A nanobody against a bacterial DUF2314 protein, one substitution at a time

The target is a DUF2314 domain-containing protein from Bacteria; DUF stands for "domain of unknown function". The sequence used here may be one domain of a longer protein.

Target sequence: MKKKNILKFPTQNDSFPFFKEILENGYHVFSMENAKVPDYYPSKFPDYPGVDVQHLHIGDVITIRVFFRIGSSQHVRADGGYLDLEVEHIEGETVFGVILTRLPKELPLQAGDSLEIYPDEILYKSQMTEH

The binder is a nanobody, a single antibody domain that reaches its target mainly through three loops, CDR1, CDR2 and CDR3. Its residues are numbered straight along the chain, not by an antibody scheme.

Starting nanobody: EVQLVESGGGVVQPGGSLRLSCVASRITLRRRVMAWYRQTPGNQRDWLATIFSNGNTNYADSVKGRFTVSRDNAKNTVYLQMNSLRPEDTALYYCRDEQSFYWGQGTLVTVSS

Computed backbone of the complex, before any changes:
């Protein structure tokens, strides 16, 4: 399996809180609210429209961004991409989605896994269910 | 595995235009989140533009109004139209499939007199 090219994040600056989550969980779901906190992430990201959870329905496809841990335990790095999830159910503002995106087998998330997603992590609604 | 091939780079004078192409194989680009980046020697790759699964686009401030990302599903191709080019736009330009984590090999753009 070929290694993927990555966006380089500083691996030697532990002041970025998302590195703790990457180390503990193997992945981190991007949060638009965290992106407003100075120095939470090591780089700038696109502005995303977000969603109003009150307008989401079961079966809708939403998009999130996930960073995965790569590299050795001494030099943790992250590479991220966008995942599509199908909404399974909603409790209050919490969305439970099933990953639709196929991912490399070595990653800790796979298509078919269920994720608990908060409103500030949902970047946009990818598409409505079509007929 | 996904393969992405960029083309359309070259030498152009300041104020000129170029259109870059990114052709994919082994995936259909329809509804994929695709992005363009560029890199100068010694620096990280800079994000430029994204075309999202719903067709919406977003741009970095440095290129907003000058660059346009688009997709042609029939040709399985993503484009970057670059207008009003400046010397600081000189870089190696990459496309990326933001959902499979694969990159293209890059195409060189040189803007000089």
């Amino acid at each position: 399996m070929k290694k993927k090219n990555i966006l380089k994040f500083p691996t030697q600056n532990d002041s970025f809180p998302f590195f703790k989550e990457i180390l503990e969980n193997g992945y981190h779901v991007f949060s638009m609210e965290n992106a407003k906190v100075p120095d939470y992430y090591p780089s700038k990201f696109p502005d995303y429209p977000g969603v109003d959870v009150q307008h989401l329905h079961i079966g809708d496809v939403i998009t999130i961004r996930v960073f995965f841990r790569i590299g050795s335990s001494q030099h943790v790095r992250a590479d991220g991409g966008y995942l599509d999830l199908e909404v399974e159910h909603i409790e209050g503002e919490t969305v439970f989605g099933v990953i639709l995106t196929r991912l490399p087998k070595e990653l800790p998330l796979q298509a078919g896994d269920s994720l608990e997603i908060y409103p500030d992590e949902i970047l946009y609604k990818s598409q409505m269910t079509e007929h | 595995e996904v393969q992405l091939v960029e083309s359309g780079g070259g030498v152009v004078q300041p104020g000129g235009s170029l259109r870059l192409s990114c052709v994919a194989s082994r995936i259909t680009l329809r509804r994929r989140v695709m992005a363009w980046y560029r890199q100068t020697p010694g620096n990280q790759r800079d994000w430029l533009a994204t075309i999202f699964s719903n067709g919406n686009t977003n741009y970095a401030d440095s290129v907003k109004g000058r660059f346009t990302v688009s997709r042609d599903n029939a040709k399985n191709t993503v484009y970057l139209q670059m207008n009003s080019l400046r010397p600081e736009d000189t870089a190696l330009y990459y496309c990326r499939d933001e959902q499979s984590f694969y990159w293209g090999q890059g195409t060189l753009v040189t803007v000089s007199s």

The site combines strands and loops of the target. The strands offer R65, V66, F68, the run from D79 to D84, and Y124. The loops add P42 to P46, Y48, the stretch from T101 to P104, and L107. It is a largely greasy surface with a few charges, notably the positive R65 and the negative D79.

In the starting design, the binder's F101 in CDR3 sits against the target's F68, D79, G80, G81 and L103. Beside it, R96 forms a salt bridge with D79, and E98 pairs backbone to backbone with Y82. F52 in CDR2 touches Y48, Y82 and Y124.

Everything below, structures and outcomes alike, is computed: binding was judged from modelled complexes and not measured at the bench. Each design is compared with the best design so far, and replaces it only if it is predicted to do better.

1. The first design makes three substitutions: V to I at position 33 in CDR1, F to Y at position 52 in CDR2, and S to Q at position 100 in CDR3. It is more likely to bind, by the model, and becomes the best design so far. I33 still rests on the target's Y82, and Y52 keeps F52's neighbors Y48, Y82 and Y124. The new contact is at position 100, where serine had no lasting partner and the Q side chain hydrogen-bonds to the backbone of R102. That longer polar side chain may help, but the three changes can't be separated.

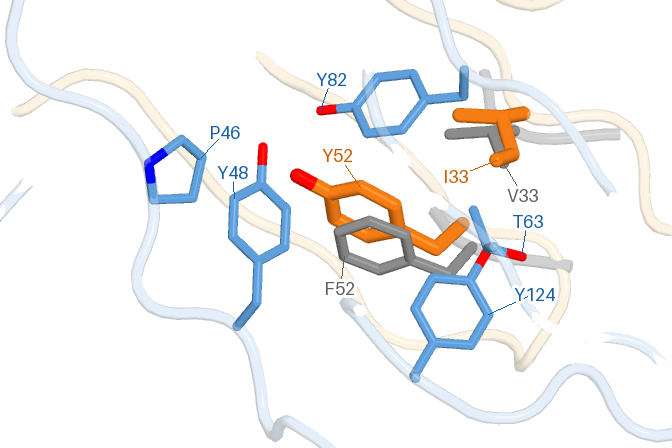
V33I and F52Y near the target's Y48, Y82 and Y124, with the old side chains in gray, the new ones in orange and the target's residues in blue. The close-ups each come from a single predicted structure, whose polar contacts are dashed; the text follows the consensus of the predictions, so the two can differ.

2. Two CDR3 substitutions come next: R to S at position 96 and E to R at position 98. Predicted affinity is far lower, so neither is kept. R96 had held D79 through a salt bridge and also bonded to the backbone of G80, while E98 lay on Y82. The model finds no reliable placement for the new design, so its contacts can't be read. A likely factor is that serine has no charge to offer D79, though the reversed charge at 98 may matter as well.

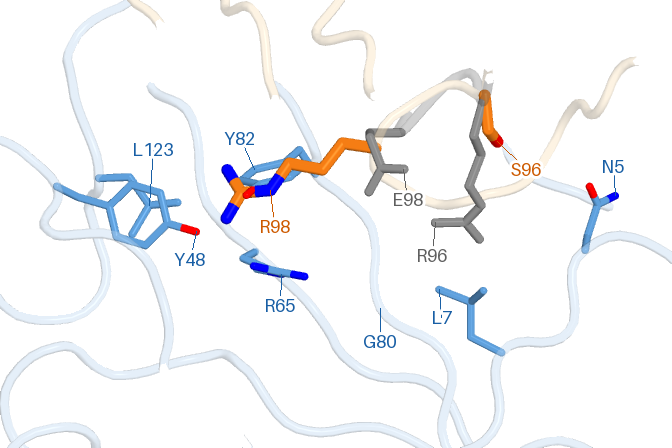
R96S and E98R laid onto the earlier design's pose, near the target's R65, G80 and Y82.

3. This design pairs N to Y at position 58 in CDR2 with F to V at position 101 in CDR3. Both are expected to reduce affinity sharply when made together, and the best design so far stands. N58 had touched the target's P46, and F101 had nestled among F68, G80, G81, P104 and L107. The variant's docking is too uncertain to show what replaces those contacts. Valine is greasy but smaller than phenylalanine, so it probably fills that pocket less well.

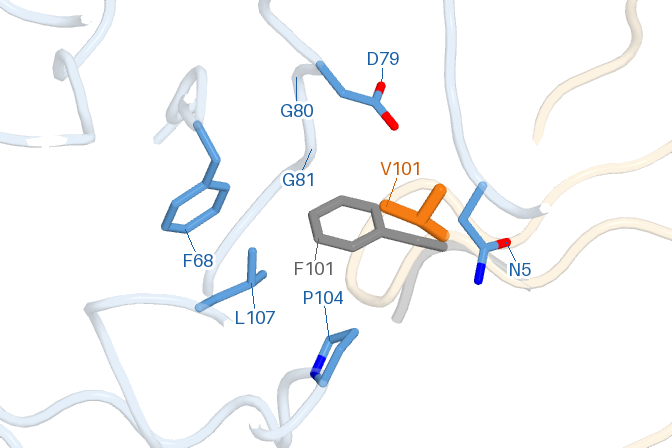
F101V laid onto the earlier design's pose, near the target's F68, G80, G81, P104 and L107.

4. Here N becomes L at position 54 in CDR2, F becomes G at position 101, and Y becomes D at position 102, also in CDR3. By the model this design is much less likely to bind, and it is dropped. N54 had leaned on the target's Y124, F101 had filled its greasy pocket, and Y102 had no lasting target contact. Glycine has no side chain to put in place of the F101 ring, which may account for much of the loss. The other two changes can't be cleared.

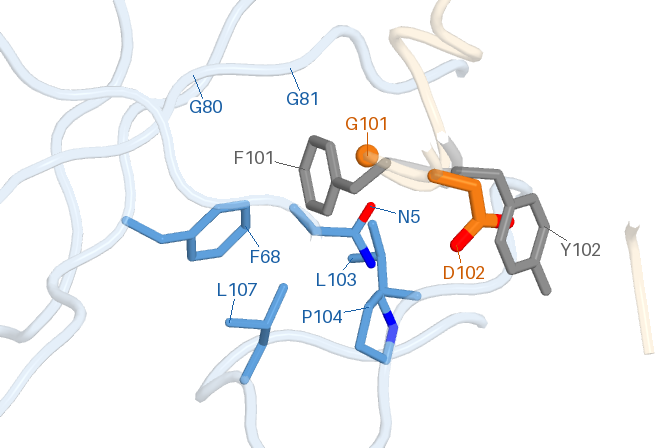
F101G and Y102D laid onto the earlier design's pose, near the target's F68, G80, G81, P104 and L107.

5. S to Y at position 53 in CDR2 is joined by Y to K at position 102. Predicted affinity drops steeply, and the earlier design is retained. S53 had met the target's Y124 closely, with hydrogen bonds from both its backbone and its side chain, whereas Y102 touched nothing steadily. No trustworthy pose emerges for the variant. Tyrosine is far bulkier than serine, so crowding beside Y124 is a plausible cause, though K102 was never tested apart from it.

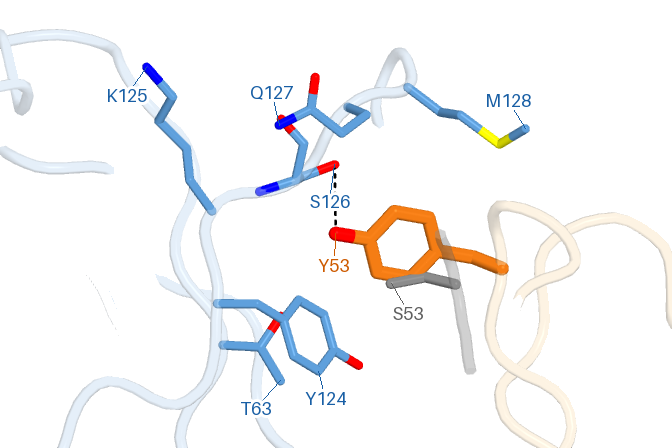
S53Y near the target's Y124, K125 and Q127.

6. The next substitutions are Y to G at position 52 and Y to F at position 102. The pair is expected to weaken binding greatly, and it is not carried forward. Y52 had spread over the target's Y48, Y82 and Y124, a cluster of aromatic rings, while Y102 again had no steady partner. The model can't settle the new complex. Losing the whole aromatic side chain at 52 is the likelier reason, as glycine can't cover those rings.

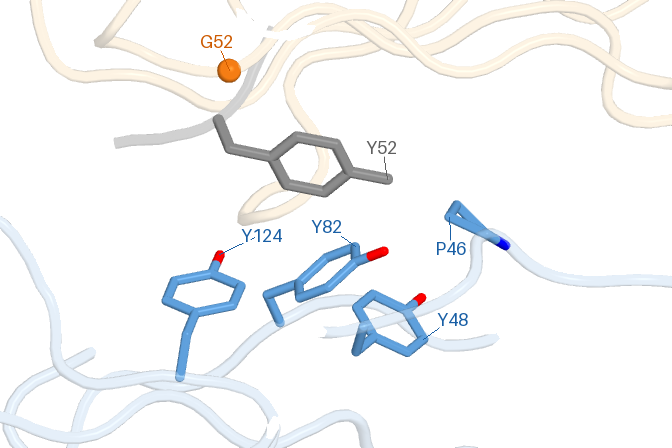
Y52G near the target's P46, Y48, Y82 and Y124.

7. A single substitution follows, Y to V at position 102. The model rates this design more likely to bind, and it becomes the new best. Neither the old tyrosine nor the new valine has a lasting contact with the target. The pose shifts a little, and the binder's Q44, in the framework, loses a hydrogen bond to the backbone of F9. None of this explains the gain.

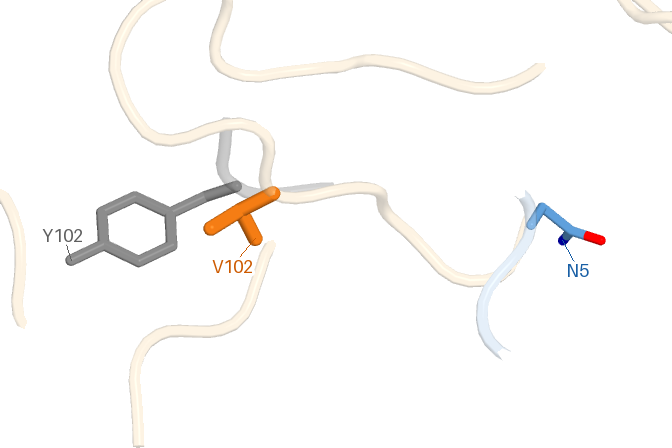
Y102V, with the target's N5 nearby.

8. Three positions change at once: N to K at 58, Q to T at 100, and F to T at 101. Predicted affinity is much lower, and the best design so far is unchanged. N58 had touched P46, Q100 had bonded to the backbone of R102, and F101 had packed against F68, G80, G81 and L107. With no dependable pose, the new contacts are unknown. Threonine at 101 is both smaller and more polar than phenylalanine, a poor match for greasy neighbors, but the trio can't be untangled.

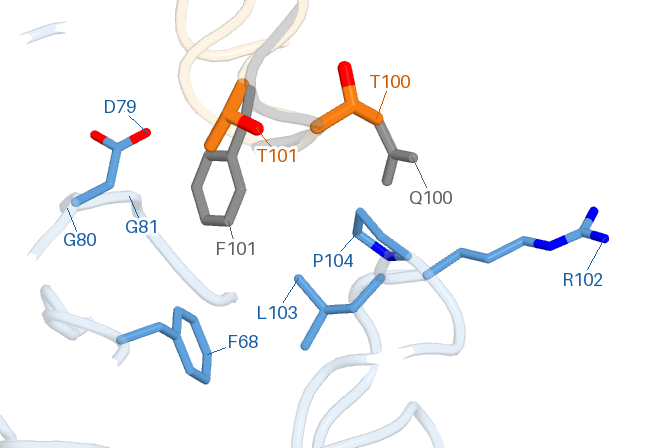
Q100T and F101T laid onto the earlier design's pose, near the target's F68, G80, G81 and R102.

9. Only one residue changes here, R to K at position 96. The design is far less likely to bind, by the model, so R96 stays. It had been holding D79 by a salt bridge and G80 by a hydrogen bond to its backbone. Lysine is also positively charged and could in principle serve D79 too, so the contacts don't explain so large a fall. The model simply finds no convincing pose.

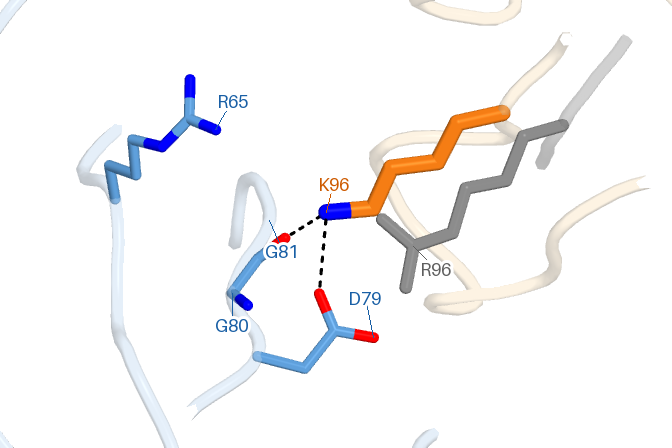
R96K near the target's R65, D79, G80 and G81.

10. The same R to K at position 96 returns, now with R to N at position 32 in CDR1 and Y to F at position 52. Together they are expected to enhance affinity, and all three are carried forward. K96 keeps both the salt bridge with D79 and the bond to the backbone of G80, despite sitting near the like-charged R65. F52 still covers Y48, Y82 and Y124 and adds P46, while position 32 touches nothing steadily before or after. As the pose shifts, E98 gains a salt bridge with R65, Y37 a hydrogen bond to R65, and W47 a contact with F45. The contacts of S53 and N54 with Y124 are lost. The new pairing of opposite charges between E98 and R65 may help, but no single substitution can claim the gain.

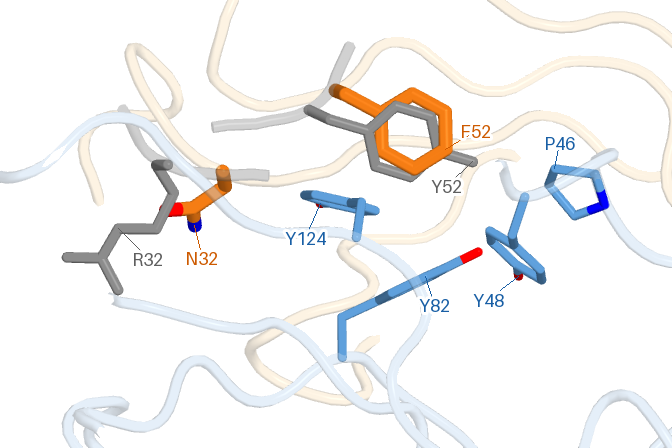
R32N and Y52F, with the target's P46, Y48, Y82 and Y124.

11. R to N at position 31 in CDR1 is combined with N to V at position 58. Predicted affinity is higher, making this the best design so far. Position 31 has no steady contact either way. At 58, the asparagine had touched P46 and bonded to the backbone of D47; valine gives up the bond but still rests on P46. A greasy side chain may simply suit proline better, although R31N could share the credit.

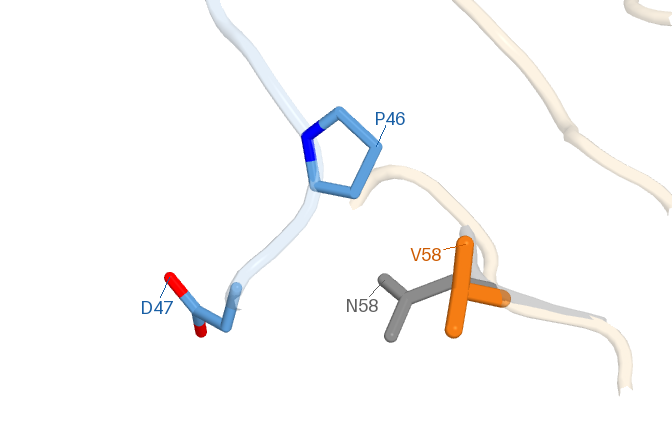
N58V near the target's P46 and D47.

12. This design changes I to T at position 33, K to Q at position 96, and F to Y at position 101. It is predicted to bind far less well and is set aside. I33 had sat on Y82, K96 had bridged to D79, and F101 had packed among F68, D79, G80, G81, L83 and L103. The modelled pose is not one to trust. Glutamine carries no charge, so it can't maintain the salt bridge, which is one likely contributor among three changes.

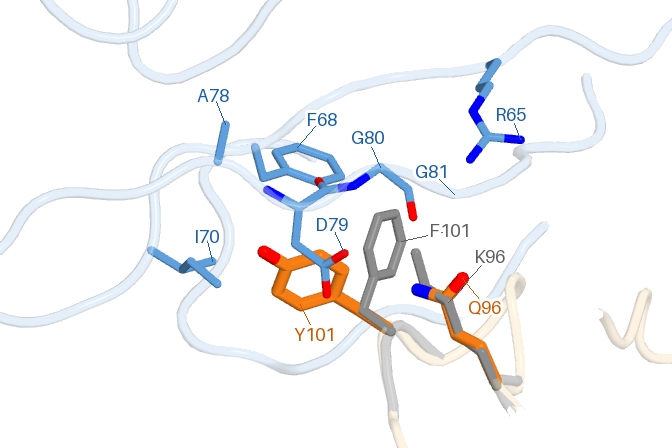
K96Q and F101Y laid onto the earlier design's pose, near the target's R65, F68, D79 and G80.

13. E to D at position 98 is tried with F to Y at position 101. The model makes binding much less likely, and both originals remain. E98 had bridged to R65 and paired with Y82, and F101 had kept its greasy surroundings. Aspartate retains the negative charge but is shorter, so it may not reach as well. Tyrosine retains the ring but adds a polar group, and the blame can't be divided between them.

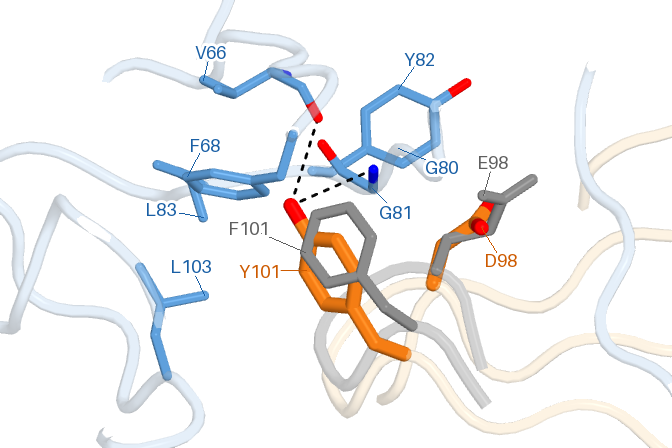
E98D and F101Y near the target's F68, G80, Y82, L83 and L103.

14. Next, K goes back to R at position 96 while F becomes P at position 101. A steep fall in predicted affinity follows, and the best design so far keeps K96 and F101. K96 had served D79 and G80; F101 had filled the pocket around F68, L83 and L103. The complex can't be modelled with confidence. Arginine keeps the positive charge, so the loss of the aromatic ring at 101 is the easier suspect, though not an isolated one.

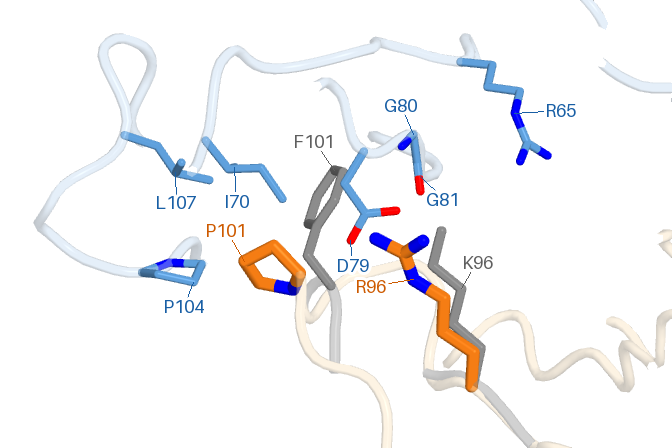
K96R and F101P laid onto the earlier design's pose, near the target's R65, D79, G80 and L107.

15. Three substitutions arrive together: F to V at position 52, Q to D at position 100, and F to Y at position 101. They are expected to reduce affinity severely, and none is adopted. F52 had rested on Y82 and Y124, Q100 had bonded to the backbone of R102, and F101 had held its usual pocket. No clear pose remains to compare. Valine lacks the ring that faced two target tyrosines, which probably hurts, but the other changes may too.

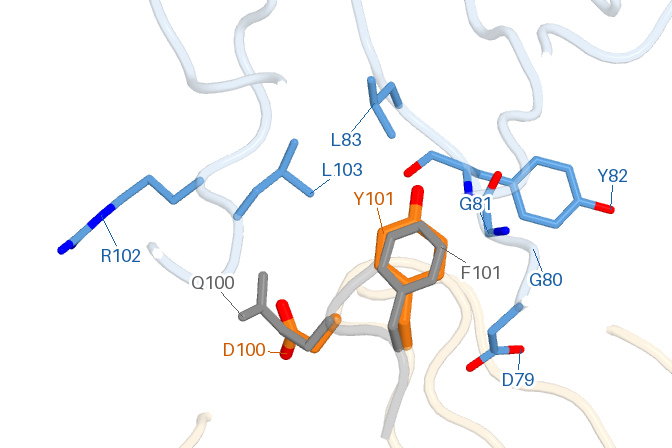
Q100D and F101Y laid onto the earlier design's pose, near the target's G80, G81, R102 and L103.

16. F to H at position 101 is made alone. By the model, the design is far less likely to bind, so the phenylalanine stays. It had been in contact with F68, D79, G80, G81, L83 and L103, and the variant's placement is unreliable. Histidine is aromatic too, but it is more polar, which likely suits these mostly greasy neighbors poorly. With nothing else altered, the predicted loss belongs to this substitution.

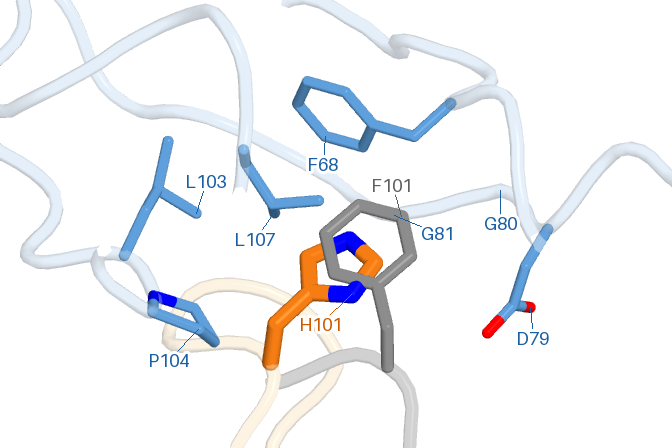
F101H near the target's F68, D79, G80, G81 and L103.

17. I to L at position 33, E to L at position 98, and F to N at position 101 form the next set. Predicted affinity is greatly reduced, and the previous design is kept. I33 had touched Y82, E98 had linked to R65 and Y82, and F101 had packed in its pocket. The model offers no firm pose. Leucine at 98 has no charge with which to answer R65, and polar asparagine at 101 is a further likely burden.

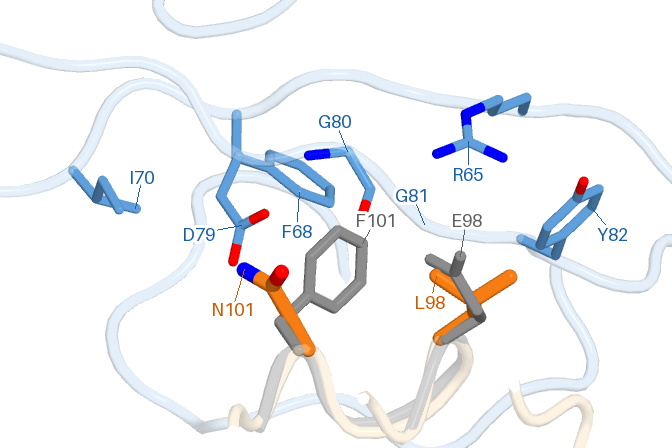
E98L and F101N laid onto the earlier design's pose, near the target's R65, F68, G80 and Y82.

18. The last design makes one substitution, T to I at position 28 in CDR1. Predicted affinity is about the same, so it is not carried forward. Neither residue has a steady target contact. The pose shifts slightly and F101 gains a contact with L107, but that brings no clear predicted benefit.

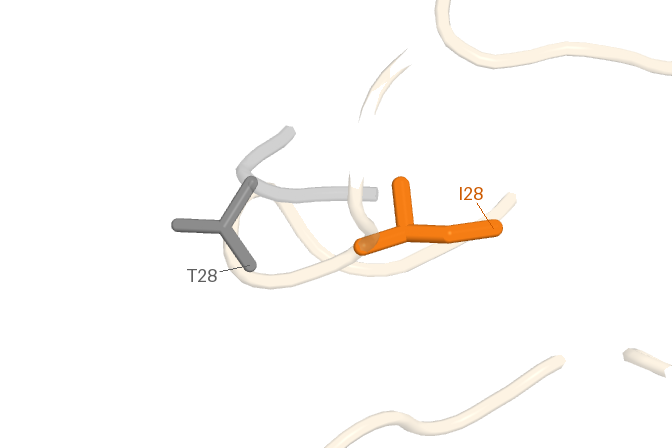
T28I, with the old binder laid onto the new pose and no target residue close enough to be drawn.

The overall best is therefore the design reached with R31N and N58V. It is predicted to bind far better than the starting nanobody, and its modelled interface is a confident one.

Final design: EVQLVESGGGVVQPGGSLRLSCVASRITLRNNIMAWYRQTPGNQRDWLATIFSNGNTVYADSVKGRFTVSRDNAKNTVYLQMNSLRPEDTALYYCKDEQQFVWGQGTLVTVSS

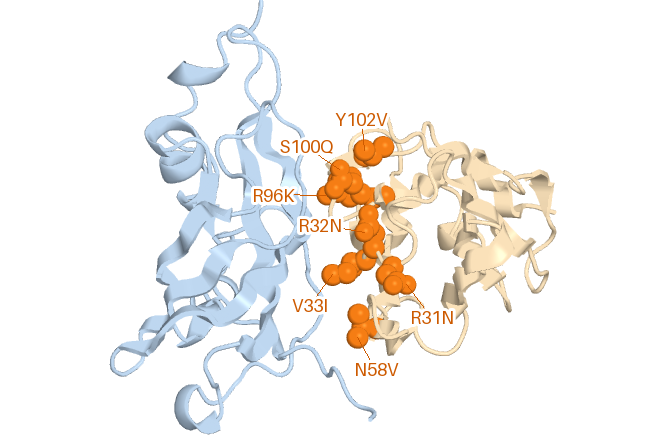
The whole final complex, with the target in pale blue, the binder in pale orange and the side chains that differ from the start as orange spheres.

What does this target want from a binder? The predictions favor a large, fully greasy aromatic at position 101, set among F68, G80, G81, L83 and L103. Every replacement of F101 fared far worse, whether smaller, more polar or both. Only histidine was tested alone, so the case against the others, tyrosine included, is less certain.

Around that anchor, the predictions favor complementary charge. Position 96 wants a positive side chain for D79; both R and K appear in successful designs, yet K failed alone before succeeding in company, so context matters. Position 98 favors glutamate, which faces R65 and Y82, although its replacements were always tested alongside other changes. Q at 100 is a sensible choice for reaching the backbone of R102, with the same caution.

In CDR2, position 52 favors an aromatic, F or Y, against Y82 and Y124, and position 58 appears to suit a small greasy valine on P46. Isoleucine at 33 fits well on Y82. Position 102 shows that a residue without steady contacts can still matter, since V there helped by itself for reasons the contacts don't reveal. The things to avoid, as far as these predictions go, are shrinking or adding polarity at 101, removing the charge at 96 or 98, and stripping the ring from 52.